# Side-chain substitutions in a minibinder against a DUF4189 protein

Target, a DUF4189 domain-containing protein from Rhodospirillales: MKWFLGPLLALQVAQSDGLTPAVTLSQEAWAGYQFYLLSMGSGTGTFAVSPDGRGWGFSYCATGNCGGDNRELALAKCKERAQFDCIVFALNDRVQVQYSVQ

Starting 93-residue minibinder: NENEITIEIIIELPNATWTIRIRKKKGVPVTEDNEVEVEEKDENGEPVNVKDLLSELFGEDISEELLRKMERVGAFPFASILKSKGYKVKIKQ

Modelled complex:
């Protein structure tokens, strides 16, 4: 079972290098992320971006049990807007990738 | 609509109040597709120019196109920037 954790650990190690941004956010994506943070508050959510940093989407639940999966929905919404597969940018208020803003 | 609620975010500025209202269905997560309304009023309850306030917060002119995109998706100034400038931000549900 340790073998199935290797790919996830490898991705985390690669991003821990930290010398080059993994994504460059457009101003629109940055504004969307800031609104997501503001409106989510202390809740739970996911913010997703396209690899080129131009597309974005989010899903959050401010309180209680919301139906659905925030990660799955955020990625789907981002893909609809960007027409590319997206990546998780943040889980709740924790950014998961290196980034810069245009 | 008894199956809908409004999340209300109130940002108190020295001479104005920003109110952001996000309409959602109970039990459904909020996404960027949710309806968002932004209202800004001065101390007398009169509307103020949101573009001028955003320009002050960002420190430069915001293009009309970007401003309209931010308004359509409800992506206005964020709590961390406002708090760093000494403004109060409250969130009600």
């Amino acid at each position: 079972m340790k073998w199935f954790l290797g790919p996830l650990l490898a991705l985390q190690v690669a991003q821990s290098d930290g010398l080059t941004p993994a994504v460059t956010l457009s101003q629109e994506a940055w504004a969307g992320y800031q609104f997501y943070l503001l409106s989510m508050g202390s809740g739970t959510g996911t913010f997703a971006v396209s690899p080129d940093g131009r597309g974005w989407g989010f899903s959050y639940c401010a309180t209680g049990n919301c139906g659905g999966d925030n990660r799955e929905l955020a990625l789907a919404k981002c893909k609809e807007r960007a027409q590319f597969d997206c990546i998780v940018f943040a889980l709740n208020d924790r950014v998961q990738v290196q980034y810069s803003v245009q | 609509n008894e199956n809908e609620i409004t999340i209300e975010i109130i940002i108190e500025l020295p001479n104005a109040t920003w109110t952001i209202r996000i309409r959602k269905k109970k039990g459904v997560p909020v996404t960027e597709d949710n309806e968002v309304e932004v209202e800004e009023k001065d101390e007398n309850g009169e509307p103020v120019n949101v573009k001028d306030l955003l320009s002050e917060l960002f420190g430069e002119d915001i293009s009309e196109e970007l401003l309209r995109k931010m308004e359509r998706v409800g992506a206005f100034p964020f709590a961390s920037i406002l708090k760093s400038k000494g403004y109060k931000v409250k969130i009600k549900q």

The target site comprises a helical face (E28, A31, G32, Q34, F35, L38, S39), a strand (W56 to Y60), neighboring loop residues (A62, T63, C66, G67) and another helix (N70, L73, K77, E80, R81). Initially, the binder's loop at positions 27–33 lies along the strand and its surroundings, while its second and third helices meet the helical face.

All structures and outcomes here are computed, not measured. Each step modifies the parent sequence, meaning the best design up to that point.

## 1. Position 31

The first substitution is T to S at position 31, where the binder's loop rests against target S59, L73 and K77. All told, the variant is predicted to bind more weakly. It has no reliable pose. Serine keeps the hydroxyl but lacks the methyl group, which probably supplies useful packing.

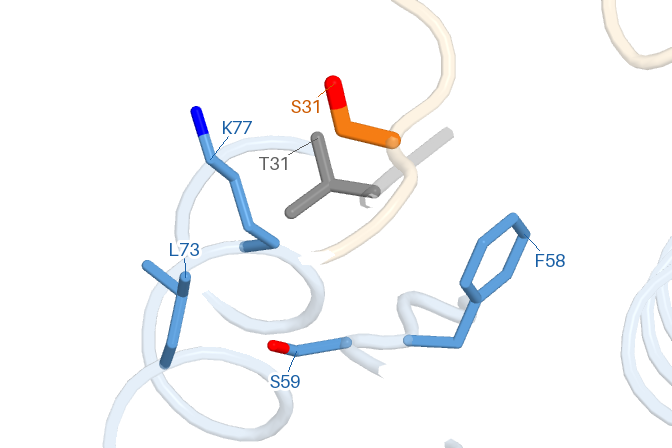
T to S at position 31, overlaid on the parent pose near target S59, L73 and K77, with the old side chain gray, the new one orange and target residues blue. Only one of the repeated predictions is pictured each time, with dashes for its possible hydrogen bonds; the discussion ignores those that don't recur across predictions.

## 2. Position 76

F to D at position 76 replaces a third-helix residue that grazes target F35. The predicted consequence is weakened binding. No dependable pose emerges, plausibly because a charged carboxylate is a poor neighbor for an aromatic ring.

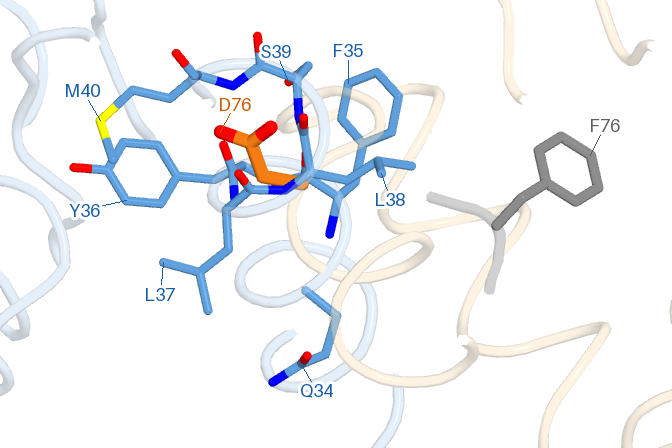
F to D at position 76, overlaid on the parent pose near target Q34, F35 and L38.

## 3. Position 74

G to F at position 74 alters the turn before the binder's third helix, marginally in contact with target F35. Binding is expected to decrease relative to the parent sequence. The variant's placement is uncertain; the turn may need glycine's flexibility or lack room for a ring.

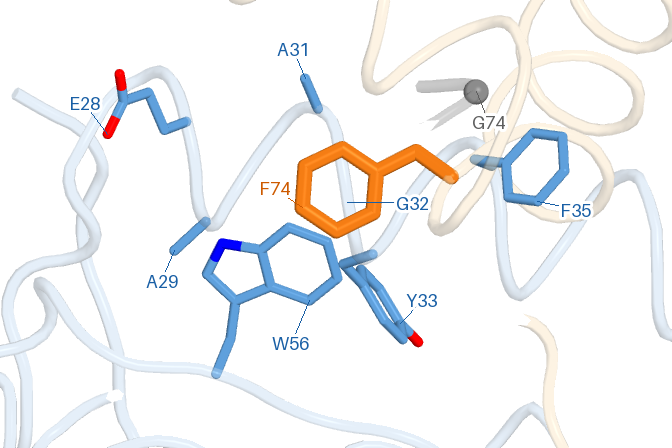
G to F at position 74, overlaid on the parent pose near target A31, F35 and W56.

## 4. Position 29

P to W at position 29 changes a loop residue lying against target C66. Overall, this variant is predicted to bind less tightly. Its pose is unresolved. Proline restricts the backbone, so tryptophan may both loosen the loop and crowd the contact.

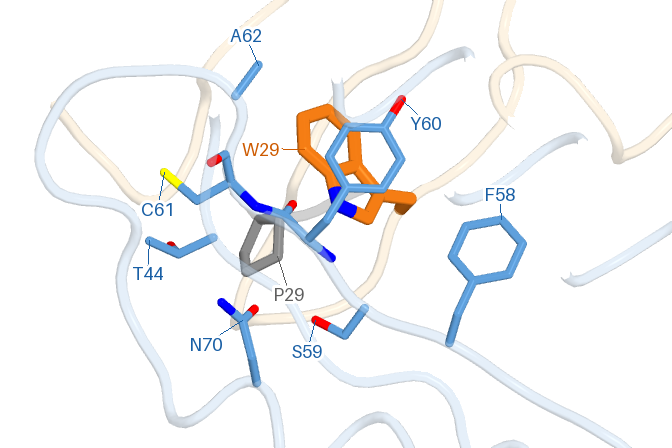
P to W at position 29, overlaid on the parent pose near target Y60, A62 and N70.

## 5. Positions 28 and 77

This step combines V to E at position 28 with P to V at position 77. Binder V28 brushes target C66, and binder P77 has no consistent target contact. The modelled consequence is weaker binding. No reliable pose results. Proline may help shape the third helix, but the two effects cannot be separated.

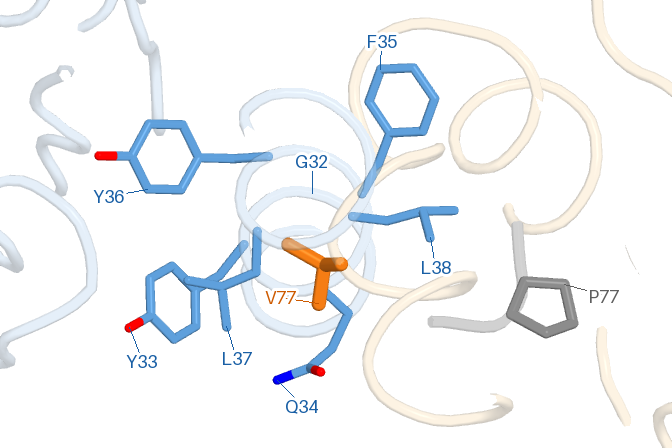
P to V at position 77, overlaid on the parent pose near target G32, F35 and L38.

## 6. Positions 32 and 77

E to D at position 32 accompanies P to V at position 77. Binder E32 lies against target W56, G57, F58 and K77, hydrogen-bonds to the F58 backbone and forms a salt bridge with R81. With both substitutions, binding is expected to decrease. The pose is again uncertain. Sharing the proline substitution with step 5 makes it a suspect, although the shorter acid could also contribute.

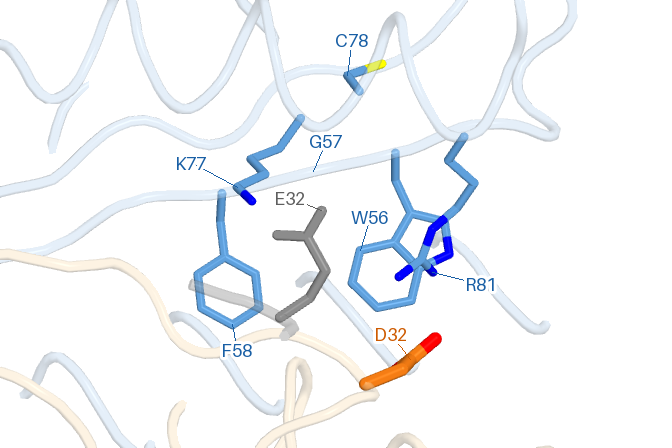
E to D at position 32, overlaid on the parent pose near target W56, F58 and R81.

## 7. Positions 30 and 66

V to L at position 30 is paired with L to E at position 66. Binder V30 contacts target Y60 and shares a backbone hydrogen bond with it; binder L66 rests on target E28. Taken together, the pair is predicted to bind more weakly. The complex is poorly defined. Leucine might disturb the backbone pairing, or the new glutamate might repel target E28.

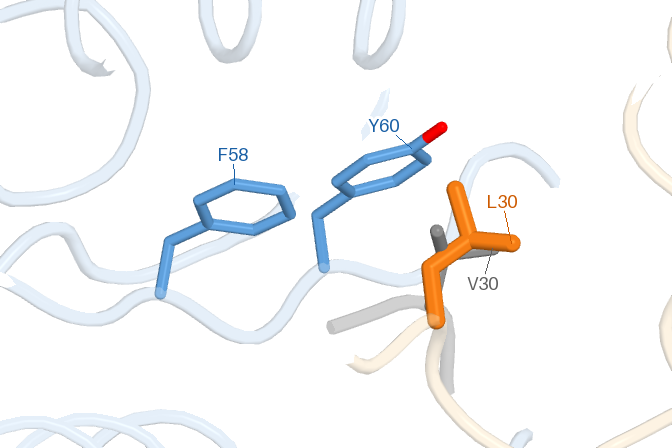
V to L at position 30, overlaid on the parent pose near target F58 and Y60.

## 8. Positions 32 and 76

E to D at position 32 now joins F to M at position 76. The original glutamate engages the target strand and R81, while the phenylalanine skims target F35. The predicted consequence is greatly strengthened binding, and this variant becomes the parent sequence.

Binder D32 retains the contacts with target W56, G57, F58 and R81, loses that with K77, and adds a backbone-to-backbone hydrogen bond with F58. Binder M76 packs against target F35. The pose shifts: binder P77 reaches target W56, binder S80 hydrogen-bonds to the target A31 backbone, and binder I9 moves from target L38 and S39 to F35, from which binder I22 withdraws. The shorter acid may draw the loop closer while flexible methionine accommodates the ring, but neither substitution can be credited alone.

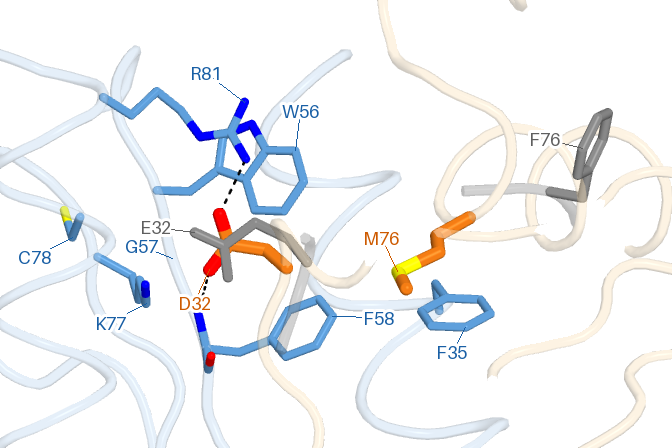
E to D at position 32 and F to M at position 76, with target F35, W56, F58 and R81.

## 9. Positions 22 and 28

I to E at position 22 is combined with V to E at position 28. The old residues lightly touch target F35 and C66, respectively. Binding is expected to fall sharply relative to the parent sequence. No convincing pose remains. Charge in the binder's second strand could destabilize its fold or suit target F35 poorly, though that substitution is not isolated.

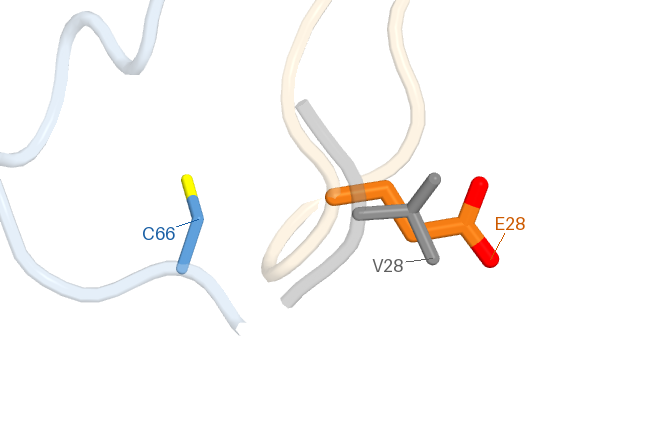
V to E at position 28, beside target C66.

## 10. Positions 29 and 32

The substitutions are P to K at position 29 and D to K at position 32. The proline contacts target C66 and L73; the aspartate links to target F58 and R81. All told, the variant is predicted to bind far more weakly. Its placement is unreliable. Lysine at 32 would face a like charge in target R81, and losing proline may compound the effect.

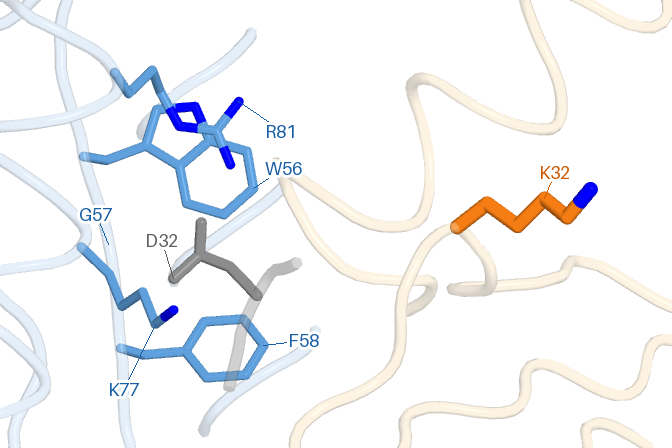
D to K at position 32, overlaid on the parent pose near target F58, K77 and R81.

## 11. Position 32

D to H at position 32 changes only the residue joining the target strand and R81. The computed consequence is much weaker binding. The pose is indeterminate, probably because histidine is bulkier and offers the arginine no negative charge.

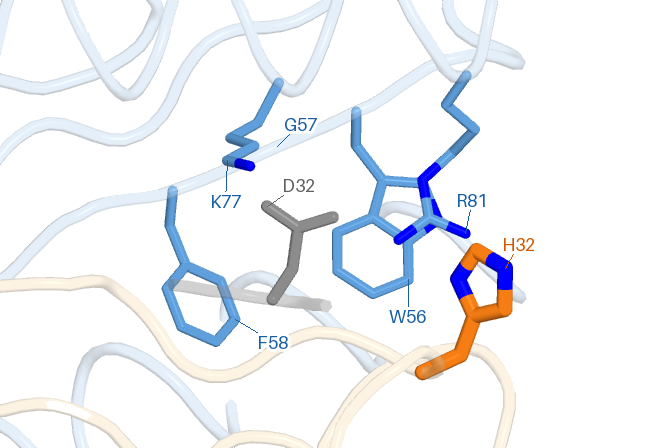
D to H at position 32, overlaid on the parent pose near target W56, F58 and R81.

## 12. Position 61

D to E at position 61 lengthens a second-helix residue with no stable target contact. Binding is expected to increase, and the substitution is carried forward. Binder E61 also lacks steady contact, so the interface does not explain the gain. Glutamate's greater helix propensity may contribute.

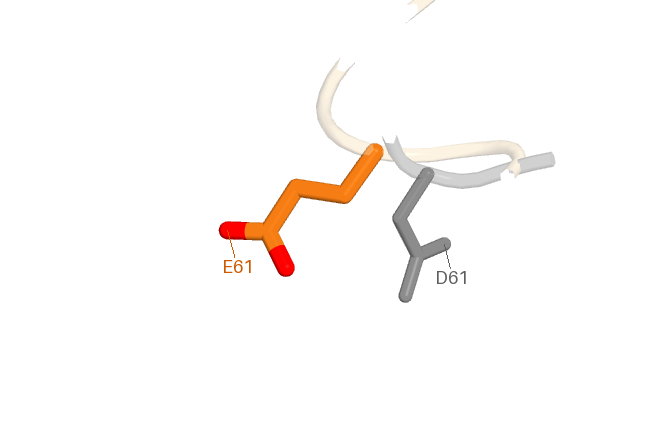
D to E at position 61, with no target residue close enough to draw.

## 13. Position 32

D to Y at position 32 places an aromatic ring where aspartate meets target W56, G57, F58 and R81. On balance, the variant is predicted to bind far less strongly. No trustworthy pose is found. Like lysine and histidine, tyrosine adds bulk and removes the acid, suggesting that this site prefers a compact negative group.

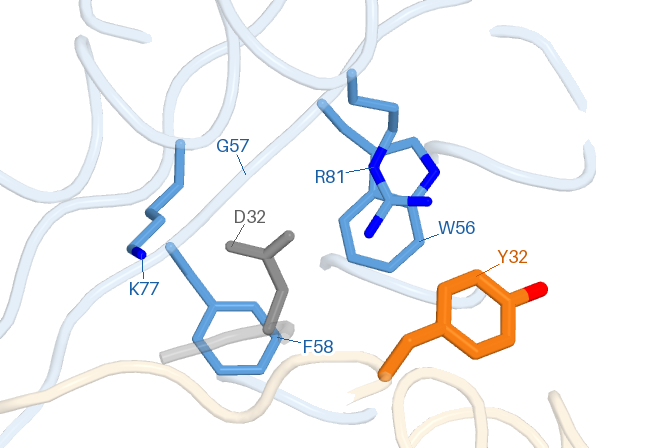
D to Y at position 32, overlaid on the parent pose near target W56, F58 and R81.

## 14. Positions 19 and 77

T to I at position 19 accompanies P to V at position 77. Binder T19 has no persistent target contact, whereas binder P77 now sits against target A31, G32 and W56. The predicted consequence is severely weakened binding. The pose is unresolved. Every variant carrying valine at 77 fares poorly, suggesting that proline matters for helix shape or fit, although it is never replaced alone.

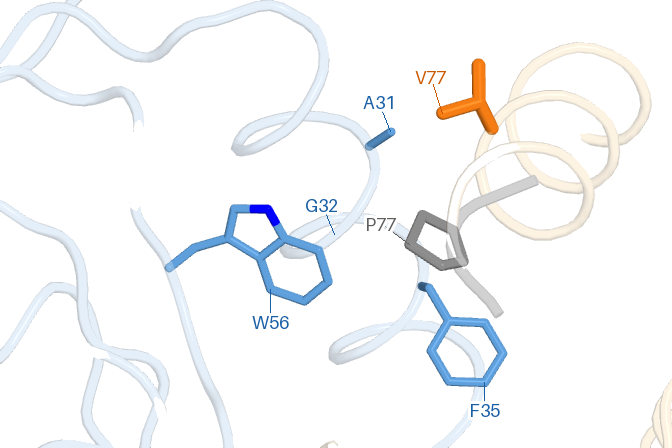
P to V at position 77, overlaid on the parent pose near target A31, G32 and W56.

## 15. Position 18

W to M at position 18 alters a second-strand residue without regular target contact. Binding is expected to rise relative to the parent sequence, and methionine is retained. It makes no steady contact either; any benefit is presumably indirect, perhaps through the binder's own packing.

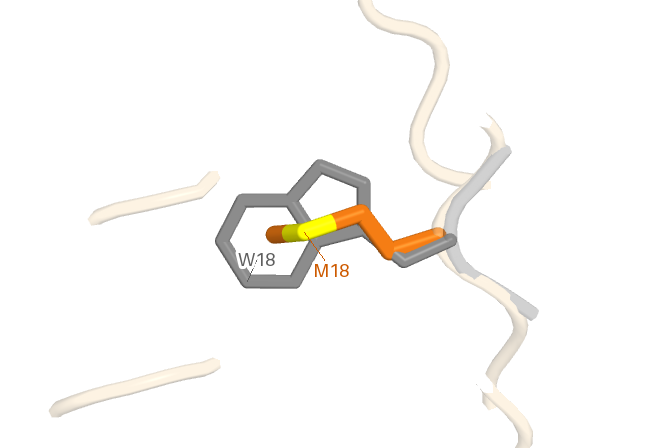
W to M at position 18, with no target residue near enough to show.

## 16. Positions 72 and 93

R to E at position 72 is paired with Q to N at position 93. Binder R72 forms a salt bridge with target E28, and binder Q93 grazes target A62 and T63. Altogether, the variant is predicted to bind more weakly. Binder E72 puts a like charge near target E28, binder N93 brushes only target T63, and binder P29 gains contact with target L73. Charge reversal is the likelier cause, though it is not tested separately.

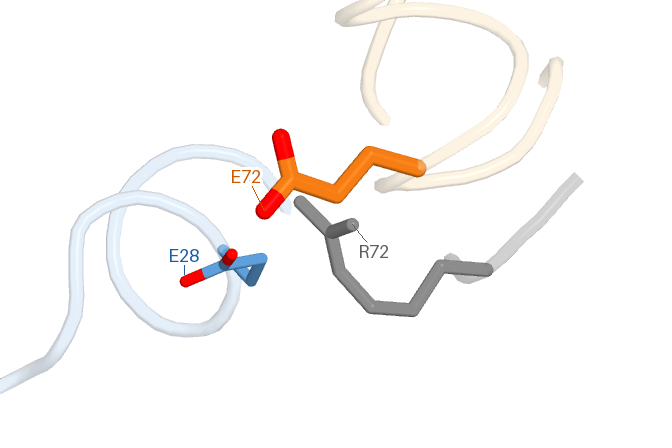
R to E at position 72, beside target E28.

## 17. Positions 80 and 83

This step introduces S to L at position 80 and K to L at position 83. Binder S80 contacts target Q34 and F35 and hydrogen-bonds to the backbone of target A31 and F35; binder K83 rests on target L38. The modelled consequence is greatly weakened binding.

Binder L80 packs against target A31, G32, F35 and W56, and binder L83 against target F35 and L38. Binder P29 also reaches target L73. However, the serine hydrogen bonds disappear, as do the backbone pairing of binder D32 with target F58 and the contacts of binder R72 and V73 with target E28. The leucines apparently gain hydrophobic contact at the cost of displacing polar anchors.

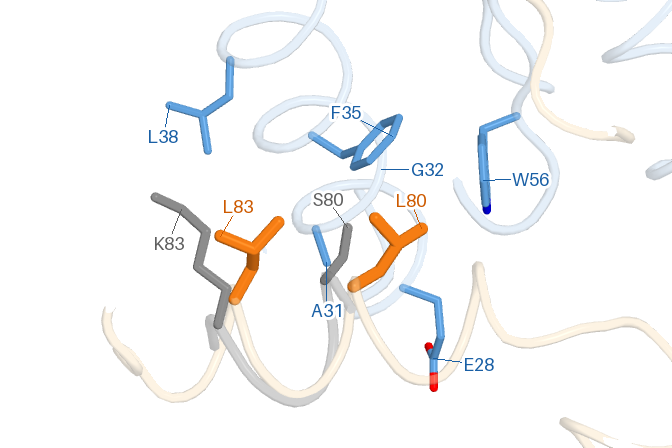
S to L at position 80 and K to L at position 83, with the old binder overlaid on the new pose near target A31, F35, L38 and W56.

## 18. Positions 16 and 28

A to G at position 16 is combined with V to E at position 28. Binder A16 has no steady target contact, and binder V28 skims target C66. Binding is expected to increase, and both substitutions are kept. Contacts at both positions are unchanged and leave the gain unexplained. Glutamate at 28 is tolerated here, which shifts suspicion in steps 5 and 9 toward its partner substitutions.

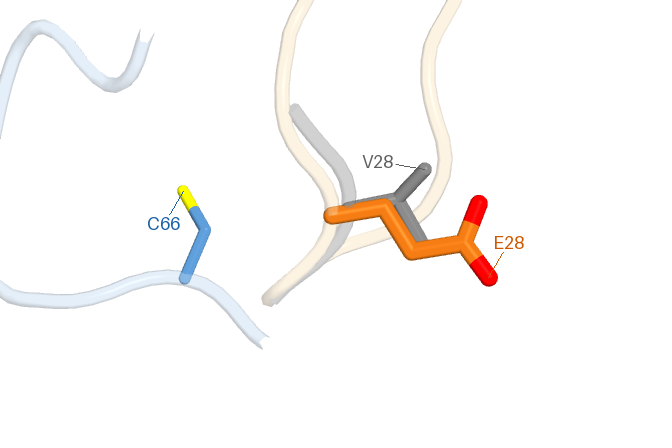
V to E at position 28, next to target C66.

## Resulting design and interface preferences

The best design comes from step 18: NENEITIEIIIELPNGTMTIRIRKKKGEPVTDDNEVEVEEKDENGEPVNVKDLLSELFGEEISEELLRKMERVGAMPFASILKSKGYKVKIKQ

It carries G16, M18, E28, D32, E61 and M76, has a confidently modelled interface, and is predicted to bind far more strongly than the starting design.

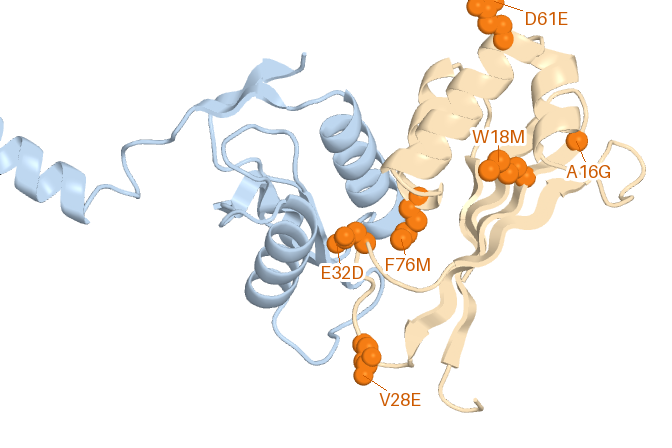
The final complex, with the target pale blue, the binder pale orange and side chains differing from the start as orange spheres.

The predictions favor a binder loop that pairs its backbone with the target: G27 with target G67, V30 with target Y60, and D32 with target F58. Binder position 32 suits a short acid facing target R81, and binder D33 forms a salt bridge with target K77. Proline at 29 and threonine at 31 are preferred over the replacements tried.

Against the target's helical face, the favored binder has a positive residue at 72 for target E28, a flexible hydrophobic residue at 76 for target F35, proline at 77 near target W56, and a small hydrogen-bond donor at 80. Binder I9 adds packing on target F35, and binder K83, V89 and I91 cover target L38. Several of these preferences rest on paired substitutions.

The predictions disfavor bulky or positive residues at binder position 32, a large ring at 29 or 74, acids facing target E28 or F35, and added hydrophobic bulk at 80 and 83 that sacrifices hydrogen bonds.